Binder Mutations Against a MerR-Type Domain, Trial by Trial

The target is the HTH merR-type domain-containing protein from Desulfomonile tiedjei.

Target sequence: MRYYGIDFAAHELGVHPSSLRRWEENGLISPERATMGKTTLRIYDQDTMRVLRRAKRLMDTGMSARDAFAQATKEGQQND

Starting binder sequence: METFDFVFEASDFETDDGGELSEASLRSRSEAVVRFFRRRFRASGGDDEAELRYQERRMRRQLRRLFRRFRRRQ

Here is the predicted structure of the unmutated complex.
Amino acid sequence: MRYYGIDFAAHELGVHPSSLRRWEENGLISPERATMGKTTLRIYDQDTMRVLRRAKRLMDTGMSARDAFAQATKEGQQND
Amino acid sequence: METFDFVFEASDFETDDGGELSEASLRSRSEAVVRFFRRRFRASGGDDEAELRYQERRMRRQLRRLFRRFRRRQ
């Protein structure tokens, strides 16, 4: 079972890390957070990466980010 | 028995603490990861204390090497 930090997740998707931050800020994805005191780390598990990959493919065909993530999330819940 | 594998860069941890590299800050970052893993191990039904200690020790070793490499570049 593999967990990604934001830099490696962005690299796997072929996007800039700022895209991942923006999508989270807009409520489109919710990565886990590991927190201790002032320290925080965004953790992308394989379920989250699956949603991200599906949404990226949909956006590459011209779909809006909002619609892409809505569809990618629905497919993950239905097909698992 | 699945092994847990983390793929992080040191910069993944610098968002909230201003990039501080003190021993206390590095220890806190390592404990954040170990705490996350312990939670996930328990959620998957894990109760093997020896396996948990082994995985935590492995993760602490990996994180120490990551942070030492990053510190030397500073």
């Amino acid at each position: 079972m593999r967990y990604y930090g934001i830099d490696f997740a962005a690299h796997e998707l072929g996007v800039h890390p700022s895209s991942l931050r923006r999508w989270e800020e807009n409520g489109l994805i919710s990565p886990e957070r590991a927190t201790m005191g002032k320290t925080t780390l965004r953790i992308y598990d394989q379920d989250t990466m699956r949603v991200l990959r599906r949404a990226k493919r949909l956006m590459d065909t011209g779909m809006s980010a909002r619609d892409a993530f809505a569809q990618a999330t629905k497919e993950g819940q239905q097909n698992d | 028995m699945e092994t847990f594998d983390f793929v992080f860069e040191a910069s993944d941890f610098e968002t909230d603490d201003g990039g501080e590299l003190s021993e206390a800050s590095l220890r806190s970052r390592s404990e954040a990861v170990v705490r996350f893993f312990r939670r996930r191990f328990r959620a998957s039904g894990g109760d093997d204390e020896a396996e948990l200690r082994y995985q935590e020790r492995r993760m602490r070793r990996q994180l120490r090497r990551l942070f030492r490499r990053f510190r030397r570049r500073q």

Every structure and every binding outcome described here was computed rather than measured, and any of them may be mistaken.

Trial 1. The starting design was the first parent sequence, and the candidate carried V7->F + S28->A. Computed binding went up, so both mutations were carried forward. Binder residue 7 is in the first strand, where its backbone hydrogen-bonds with the target's Y3 and G5; that pairing stayed, and the side chain still lay against the target's R2, Y4 and F8. On the first helix, S28 had hydrogen-bonded to the target's T39 and to the backbone of its M36, while A28 only grazed both residues. The larger aromatic face at position 7 may have outweighed those lost bonds, but the pair was not separated.

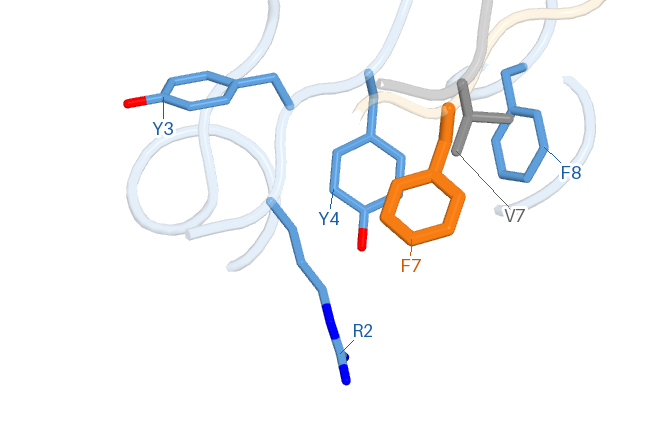
Close-up of V7->F, with the old side chain in gray, the new one in orange and the target's R2, Y3, Y4 and F8 in blue. In every panel, a dashed line is a polar contact in that particular model; some don't hold up in repeat predictions, and the text doesn't count them.

Trial 2. The next candidate combined A32->I + F36->L, both on the binder's first helix. It was inferior by the score, and the parent sequence stayed. A32 had sat against the target's A34, T35 and M36; I32 gave up T35 and reached T39 and L41. F36 had covered the target's Y3, E32, A34 and I43, whereas L36 kept only I43. The loss of the aromatic ring probably hurt, though the effect of each mutation remained unresolved.

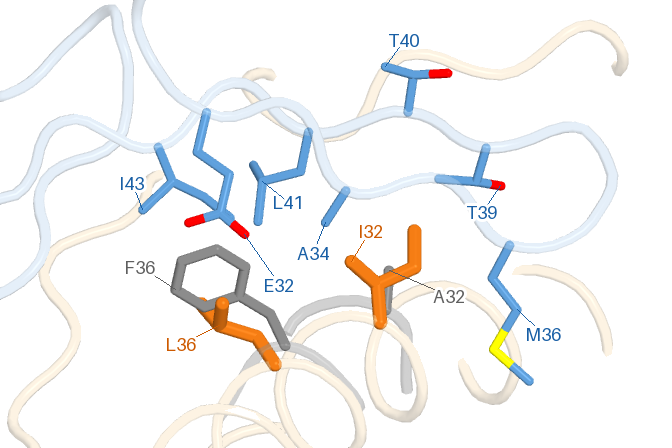
Close-up of A32->I + F36->L beside the target's E32, A34, M36, T39, T40, L41 and I43.

Trial 3. Here the single mutation was A32->L. The calculation disfavored it, and the parent sequence was kept. L32 held every contact A32 had made, with the target's A34, T35 and M36, and added T39. Nearby, however, binder R35 lost its contact with the target's M36, and binder F8 lost the target's I43. More contact at one position did not mean better predicted binding, perhaps because the bulkier side chain crowded its surroundings.

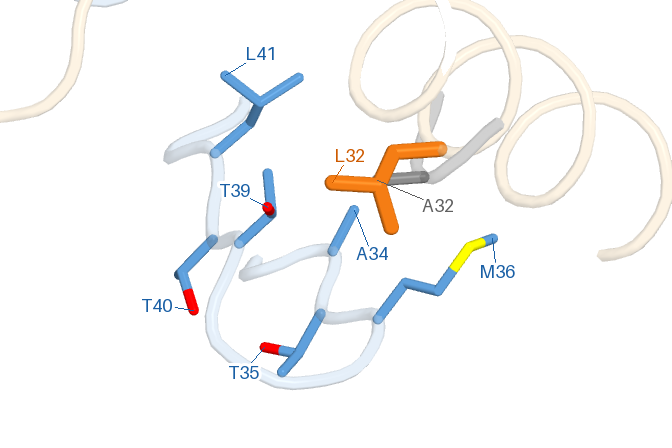
Close-up of A32->L beside the target's A34, T35, M36, T39, T40 and L41.

Trial 4. This candidate tested F6->W in the binder's first strand. Computed binding went down, and the parent sequence was unchanged. F6 had rested against the target's Y3. With W6, the model did not settle on a reliable placement, so there are no new contacts to interpret. Tryptophan is also aromatic but larger, so size is a possible reason for the drop.

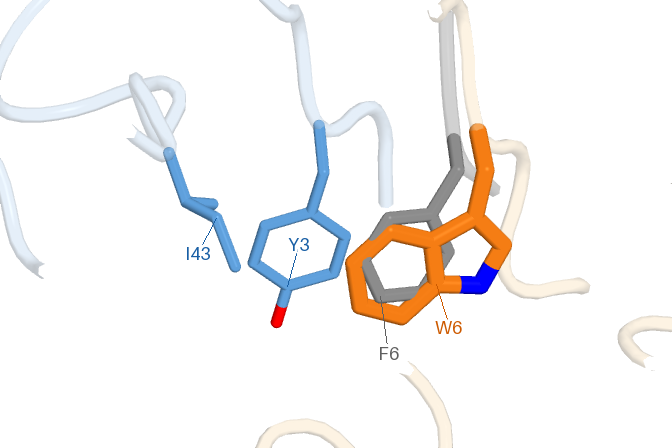
Close-up of F6->W beside the target's Y3 and I43.

Trial 5. Two mutations were made together, F6->I in the strand and A32->E on the helix. The candidate scored as inferior to the parent sequence, which was retained. I6 only brushed the target's Y3, and E32 of the binder touched M36 but no longer A34 or T35. The whole binder also shifted in the model, and D12 lost its hydrogen bond to the backbone of the target's I6. A charged side chain is a poor match for nonpolar A34 and M36, which may have contributed, but the two mutations cannot be told apart.

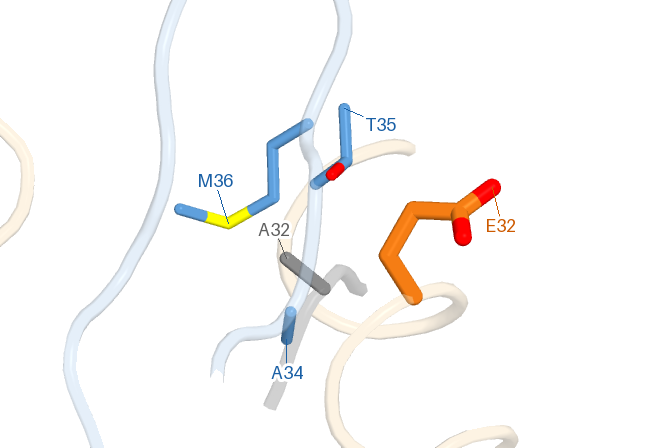
Close-up of A32->E beside the target's A34, T35 and M36.

Trial 6. The candidate carried E9->D + F36->T, one mutation in the loop after the first strand and one on the first helix. Computed binding went down by a large margin, and the parent sequence stayed in place. E9 had touched the target's D7 and F8, while F36 had covered Y3, E32, A34 and I43. The model gave no trustworthy placement for the new pair. Threonine is small and lacks an aromatic ring, so it could hardly replace F36's broad nonpolar contact, but E9->D may have contributed too.

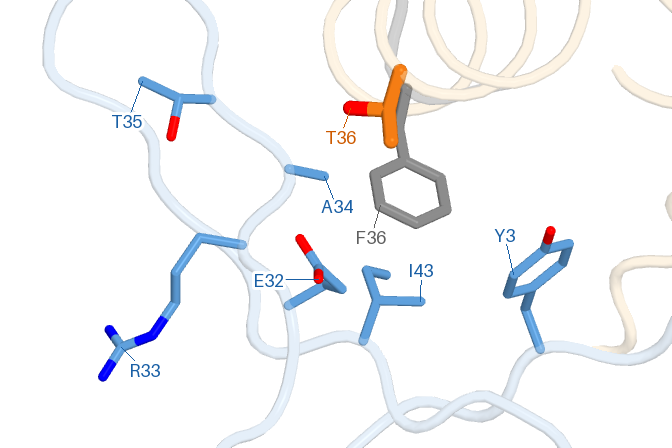
Close-up of F36->T, laid onto the earlier design's pose, beside the target's Y3, E32, R33, A34, T35 and I43.

Trial 7. Position 32 on the helix was changed again, this time by A32->Y alone. The result was disfavored by the calculation, leaving the parent sequence as it was. Y32 still met the target's A34, T35 and M36, and its side chain gained a hydrogen bond to the backbone of T35. Elsewhere, D12 lost its hydrogen bond to the backbone of the target's I6, and E31 lost its contact with M36. The added bulk may have disturbed these neighbors more than the new bond helped.

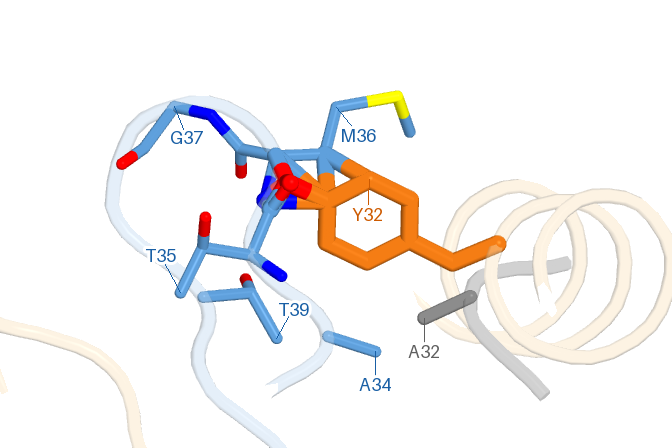
Close-up of A32->Y beside the target's A34, T35, M36, G37 and T39.

Trial 8. The candidate paired F4->Y in the first strand with R40->S on the first helix. Computed binding was essentially level with that of the parent sequence, which remained the reference. F4 had touched the target's M1 and Y3; Y4 of the binder kept only M1. R40 had formed a salt bridge with the target's E32 and lain against Y3, whereas S40 formed a hydrogen bond with Y3. Uncharged serine cannot replace the salt bridge, yet the total barely moved, so small effects may have offset each other.

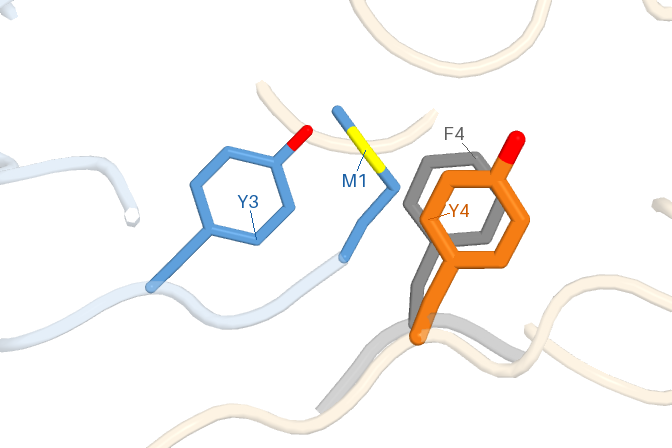
Close-up of F4->Y beside the target's M1 and Y3.

Trial 9. A single mutation, F7->Y, was made in the first strand. By the score it was neither superior nor inferior in any meaningful way, and the parent sequence was kept. Y7 preserved the contacts with the target's R2, Y4 and F8 as well as the backbone hydrogen bonds with Y3 and G5. Tyrosine keeps the aromatic ring and adds one hydroxyl group, which probably explains why so little changed.

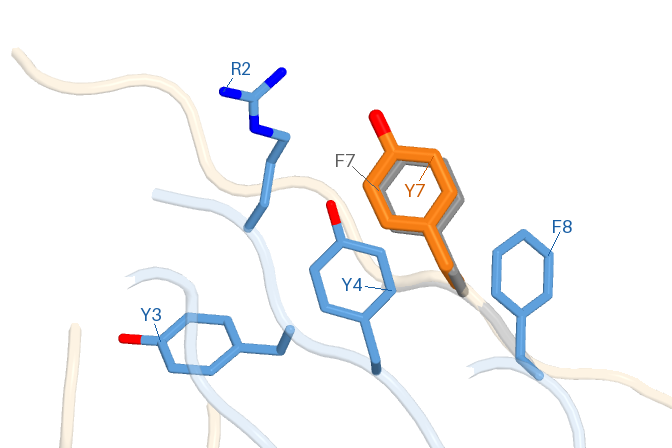
Close-up of F7->Y beside the target's R2, Y3, Y4 and F8.

Trial 10. This candidate joined D12->R in the loop to F36->M on the helix. The calculation strongly disfavored it, and the parent sequence stayed. D12 had touched the target's G5 and D7 and hydrogen-bonded to the backbones of I6 and D7, despite sitting near D7's like charge. F36 had covered Y3, E32, A34 and I43. The model could not place the new pair dependably. Arginine reverses the charge and is much larger than aspartate, while methionine lacks a ring; either change could have hurt.

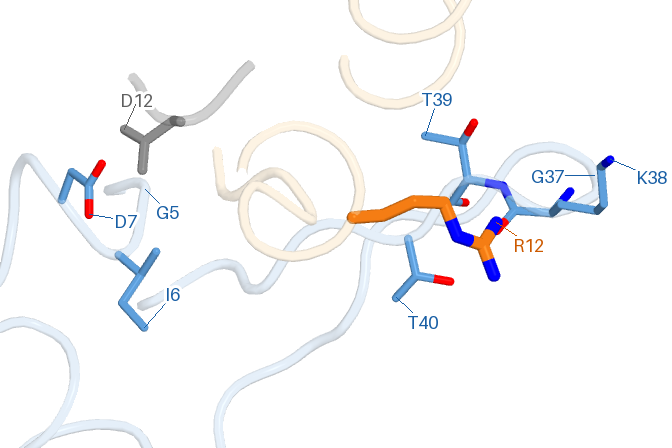
Close-up of D12->R, laid onto the earlier design's pose, beside the target's G5, I6, D7, G37, K38, T39 and T40.

Trial 11. Strand position 7 was tested once more, with F7->W. Computed binding went down, and the mutation was not carried forward. W7 kept the same listed contacts with the target's R2, Y4 and F8 and the same backbone bonds with Y3 and G5. The one recorded loss was D12's contact with the target's D7. The contacts explain little here, though tryptophan's extra size may fit less comfortably than phenylalanine or tyrosine.

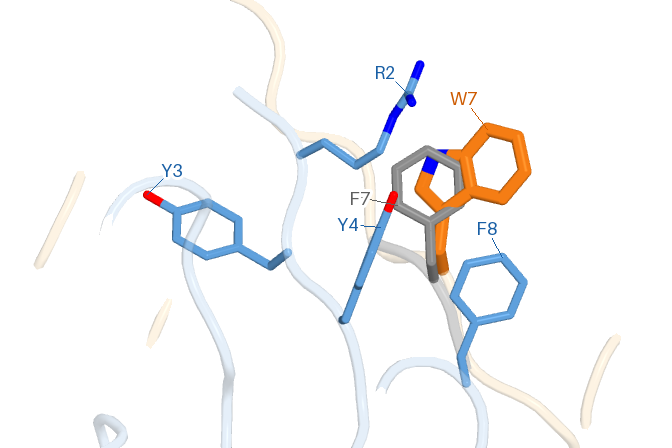
Close-up of F7->W beside the target's R2, Y3, Y4 and F8.

Trial 12. The mutation was F13->M, in the binder's loop. The score hardly changed, and the parent sequence was retained. F13 had made only light contact with the target's L41, and M13 made no lasting contact with the target. With so little interaction to lose, a near-neutral result is unsurprising.

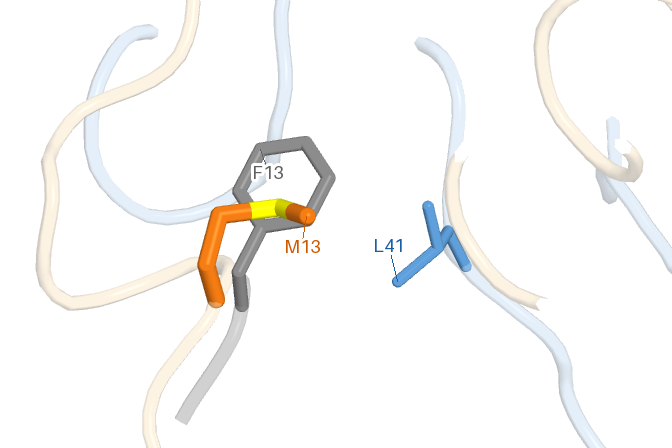
Close-up of F13->M beside the target's L41.

Trial 13. The candidate changed R72->A, near the end of the binder's second helix. It was superior by the score and became the new parent sequence. Neither R72 nor A72 held a steady contact with the target, and no contact changed elsewhere. The mutation removes a positive charge from an arginine-rich stretch, but the interface does not show why that would help.

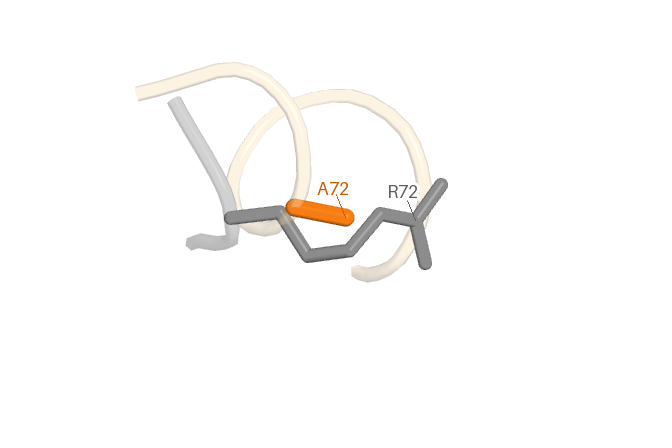
Close-up of R72->A, where no target residue lies close enough to be drawn.

Trial 14. Two mutations were combined, F6->L in the first strand and F8->Y in the loop just after it. Computed binding went up by a large margin, and both were carried forward. F6 had met only the target's Y3, while L6 met Y3, Y4 and I43. Position 8 moved from the target's G5 and I43 to L41. Farther along the loop, D12 reached the target's I6, F13 reached T39, and E14 formed backbone hydrogen bonds with T40. Leucine's smaller, flexible side chain may suit this nonpolar site better, but this trial alone could not divide the credit.

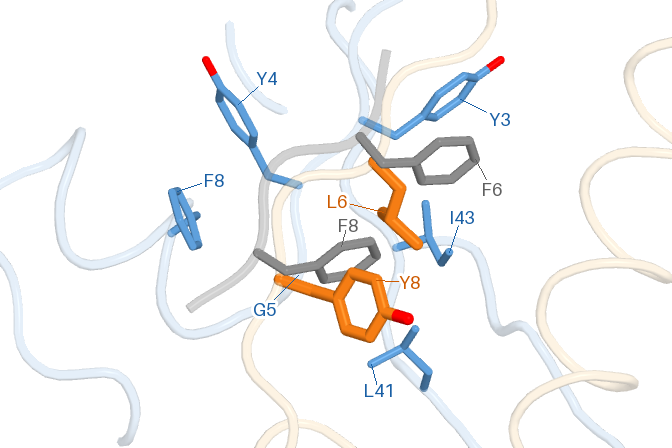
Close-up of F6->L + F8->Y beside the target's Y3, Y4, G5, F8, L41 and I43.

Trial 15. The next candidate carried D5->E in the first strand and D16->I in the loop. It was far inferior by the score, so the parent sequence stayed. Residue 5 kept its backbone hydrogen bonds with the target's M1 and Y3. D16 had formed a salt bridge with the target's K38; I16 still touched K38, gained a backbone hydrogen bond with it and reached T40, but isoleucine has no charge to offer. Losing that charge pairing may account for part of the drop, with the share due to D5->E unknown.

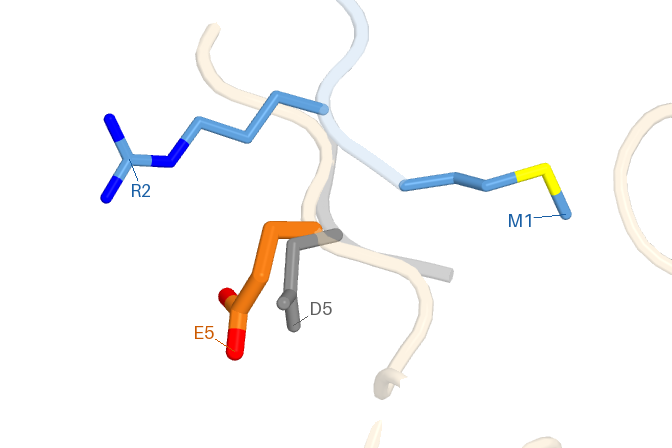
Close-up of D5->E beside the target's M1 and R2.

Trial 16. Near the start of the binder, E2->Q was tested alone. Computed binding stayed about the same, and the parent sequence was not replaced. E2 had only grazed the target's M1, while Q2 rested against it more fully. The swap removes a negative charge at nearly constant size, and at this lightly engaged position that seems to matter little.

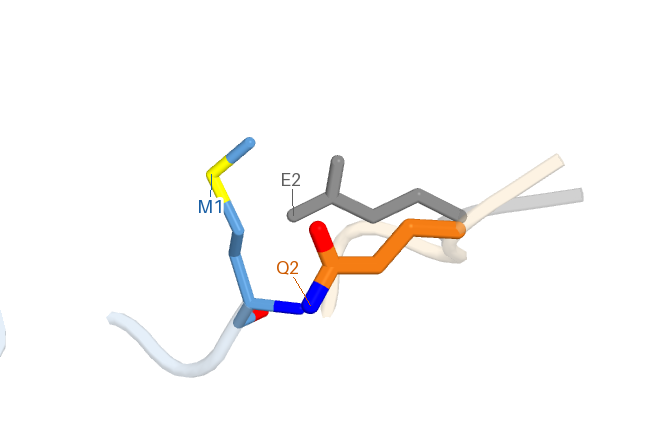
Close-up of E2->Q beside the target's M1.

Trial 17. This candidate combined D5->E + L6->F, two neighbors in the first strand. The calculation disfavored it heavily, and the parent sequence was kept. E5 gained a salt bridge with the target's R2 while holding its backbone bonds with M1 and Y3. F6 kept Y3 and I43 but lost Y4. In the loop, the contacts of Y8 with L41, D12 with I6 and F13 with T39 all disappeared. The new charge pairing evidently did not make up for the rest, though the pair alone does not say which mutation cost more.

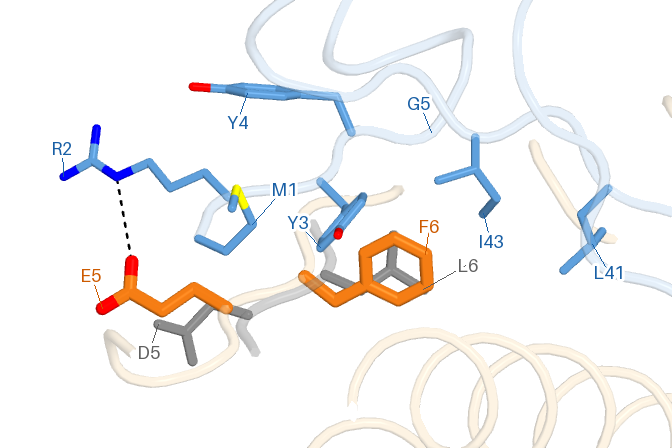
Close-up of D5->E + L6->F beside the target's M1, R2, Y3, Y4, G5, L41 and I43.

Trial 18. The last candidate made L6->F by itself. Computed binding again went down by a large margin, and the parent sequence stood. F6 met only the target's Y3, losing Y4 and I43. The same three loop contacts vanished as in the previous trial, while Y8 turned to the target's G5 and I43. This isolates position 6: with Y8 present, leucine was strongly preferred to phenylalanine, plausibly because the bulkier ring disturbs the neighboring loop.

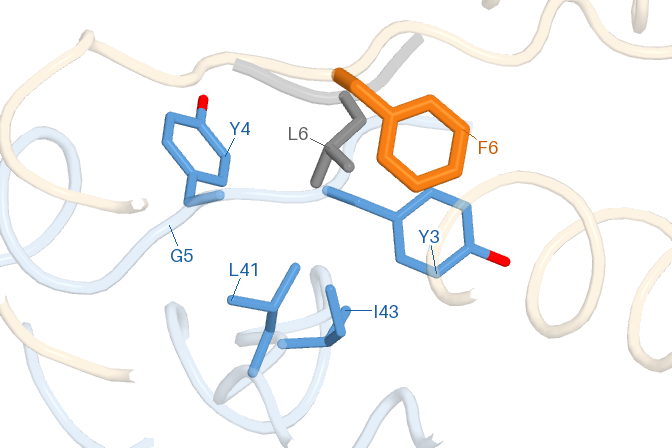
Close-up of L6->F beside the target's Y3, Y4, G5, L41 and I43.

The overall best was therefore the parent sequence set in trial 14, which carries V7->F, S28->A, R72->A, F6->L and F8->Y. Its computed binding is far better than that of the starting design.

Final binder sequence: METFDLFYEASDFETDDGGELSEASLRARSEAVVRFFRRRFRASGGDDEAELRYQERRMRRQLRRLFRRFRARQ

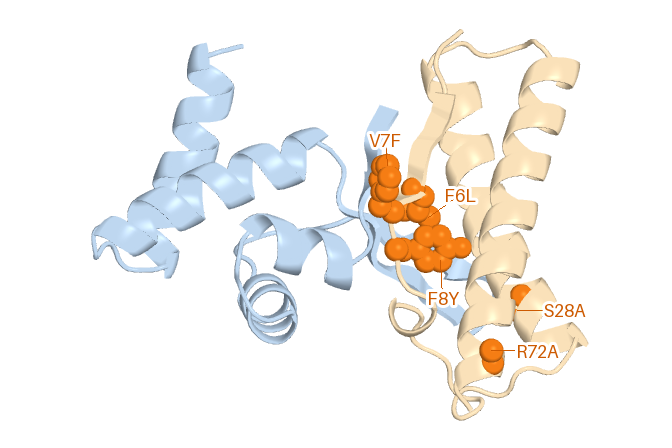
The whole final complex, with the target in pale blue, the binder in pale orange and the side chains that differ from the start as orange spheres.

Taken together, the predictions favor a binder whose first strand pairs with the target's first strand, through backbone hydrogen bonds from T3, D5 and F7 to the target's M1, Y3 and G5. Between them, position 6 should be leucine, which reaches the target's Y3, Y4 and I43; tryptophan and phenylalanine did worse there, and isoleucine failed only alongside another mutation. Position 7 suits a phenylalanine or tyrosine against the target's R2, Y4 and F8, while tryptophan appears too large. Y8 belongs to the favored combination, but its own contribution was never isolated.

On the first helix, position 32 should stay small: leucine and tyrosine each lowered computed binding alone, and isoleucine and glutamate did so in pairs. F36 looks worth keeping for its broad contact with the target's Y3, E32, A34 and I43, since every candidate that replaced it fared worse, though always with a second mutation present. Charge should complement the target. In the final model, binder E14 pairs with the target's R33 and R42, D16 with K38, and R40 with E32 and D45, although losing R40 together with F4 cost almost nothing. D12 is best left alone for its hydrogen bonds to the target's I6 and D7 backbones, with the caution that its replacement was tested only beside a change at F36. What the predictions advise against is adding bulk at positions 6 and 32, or judging a mutation by its new contacts alone.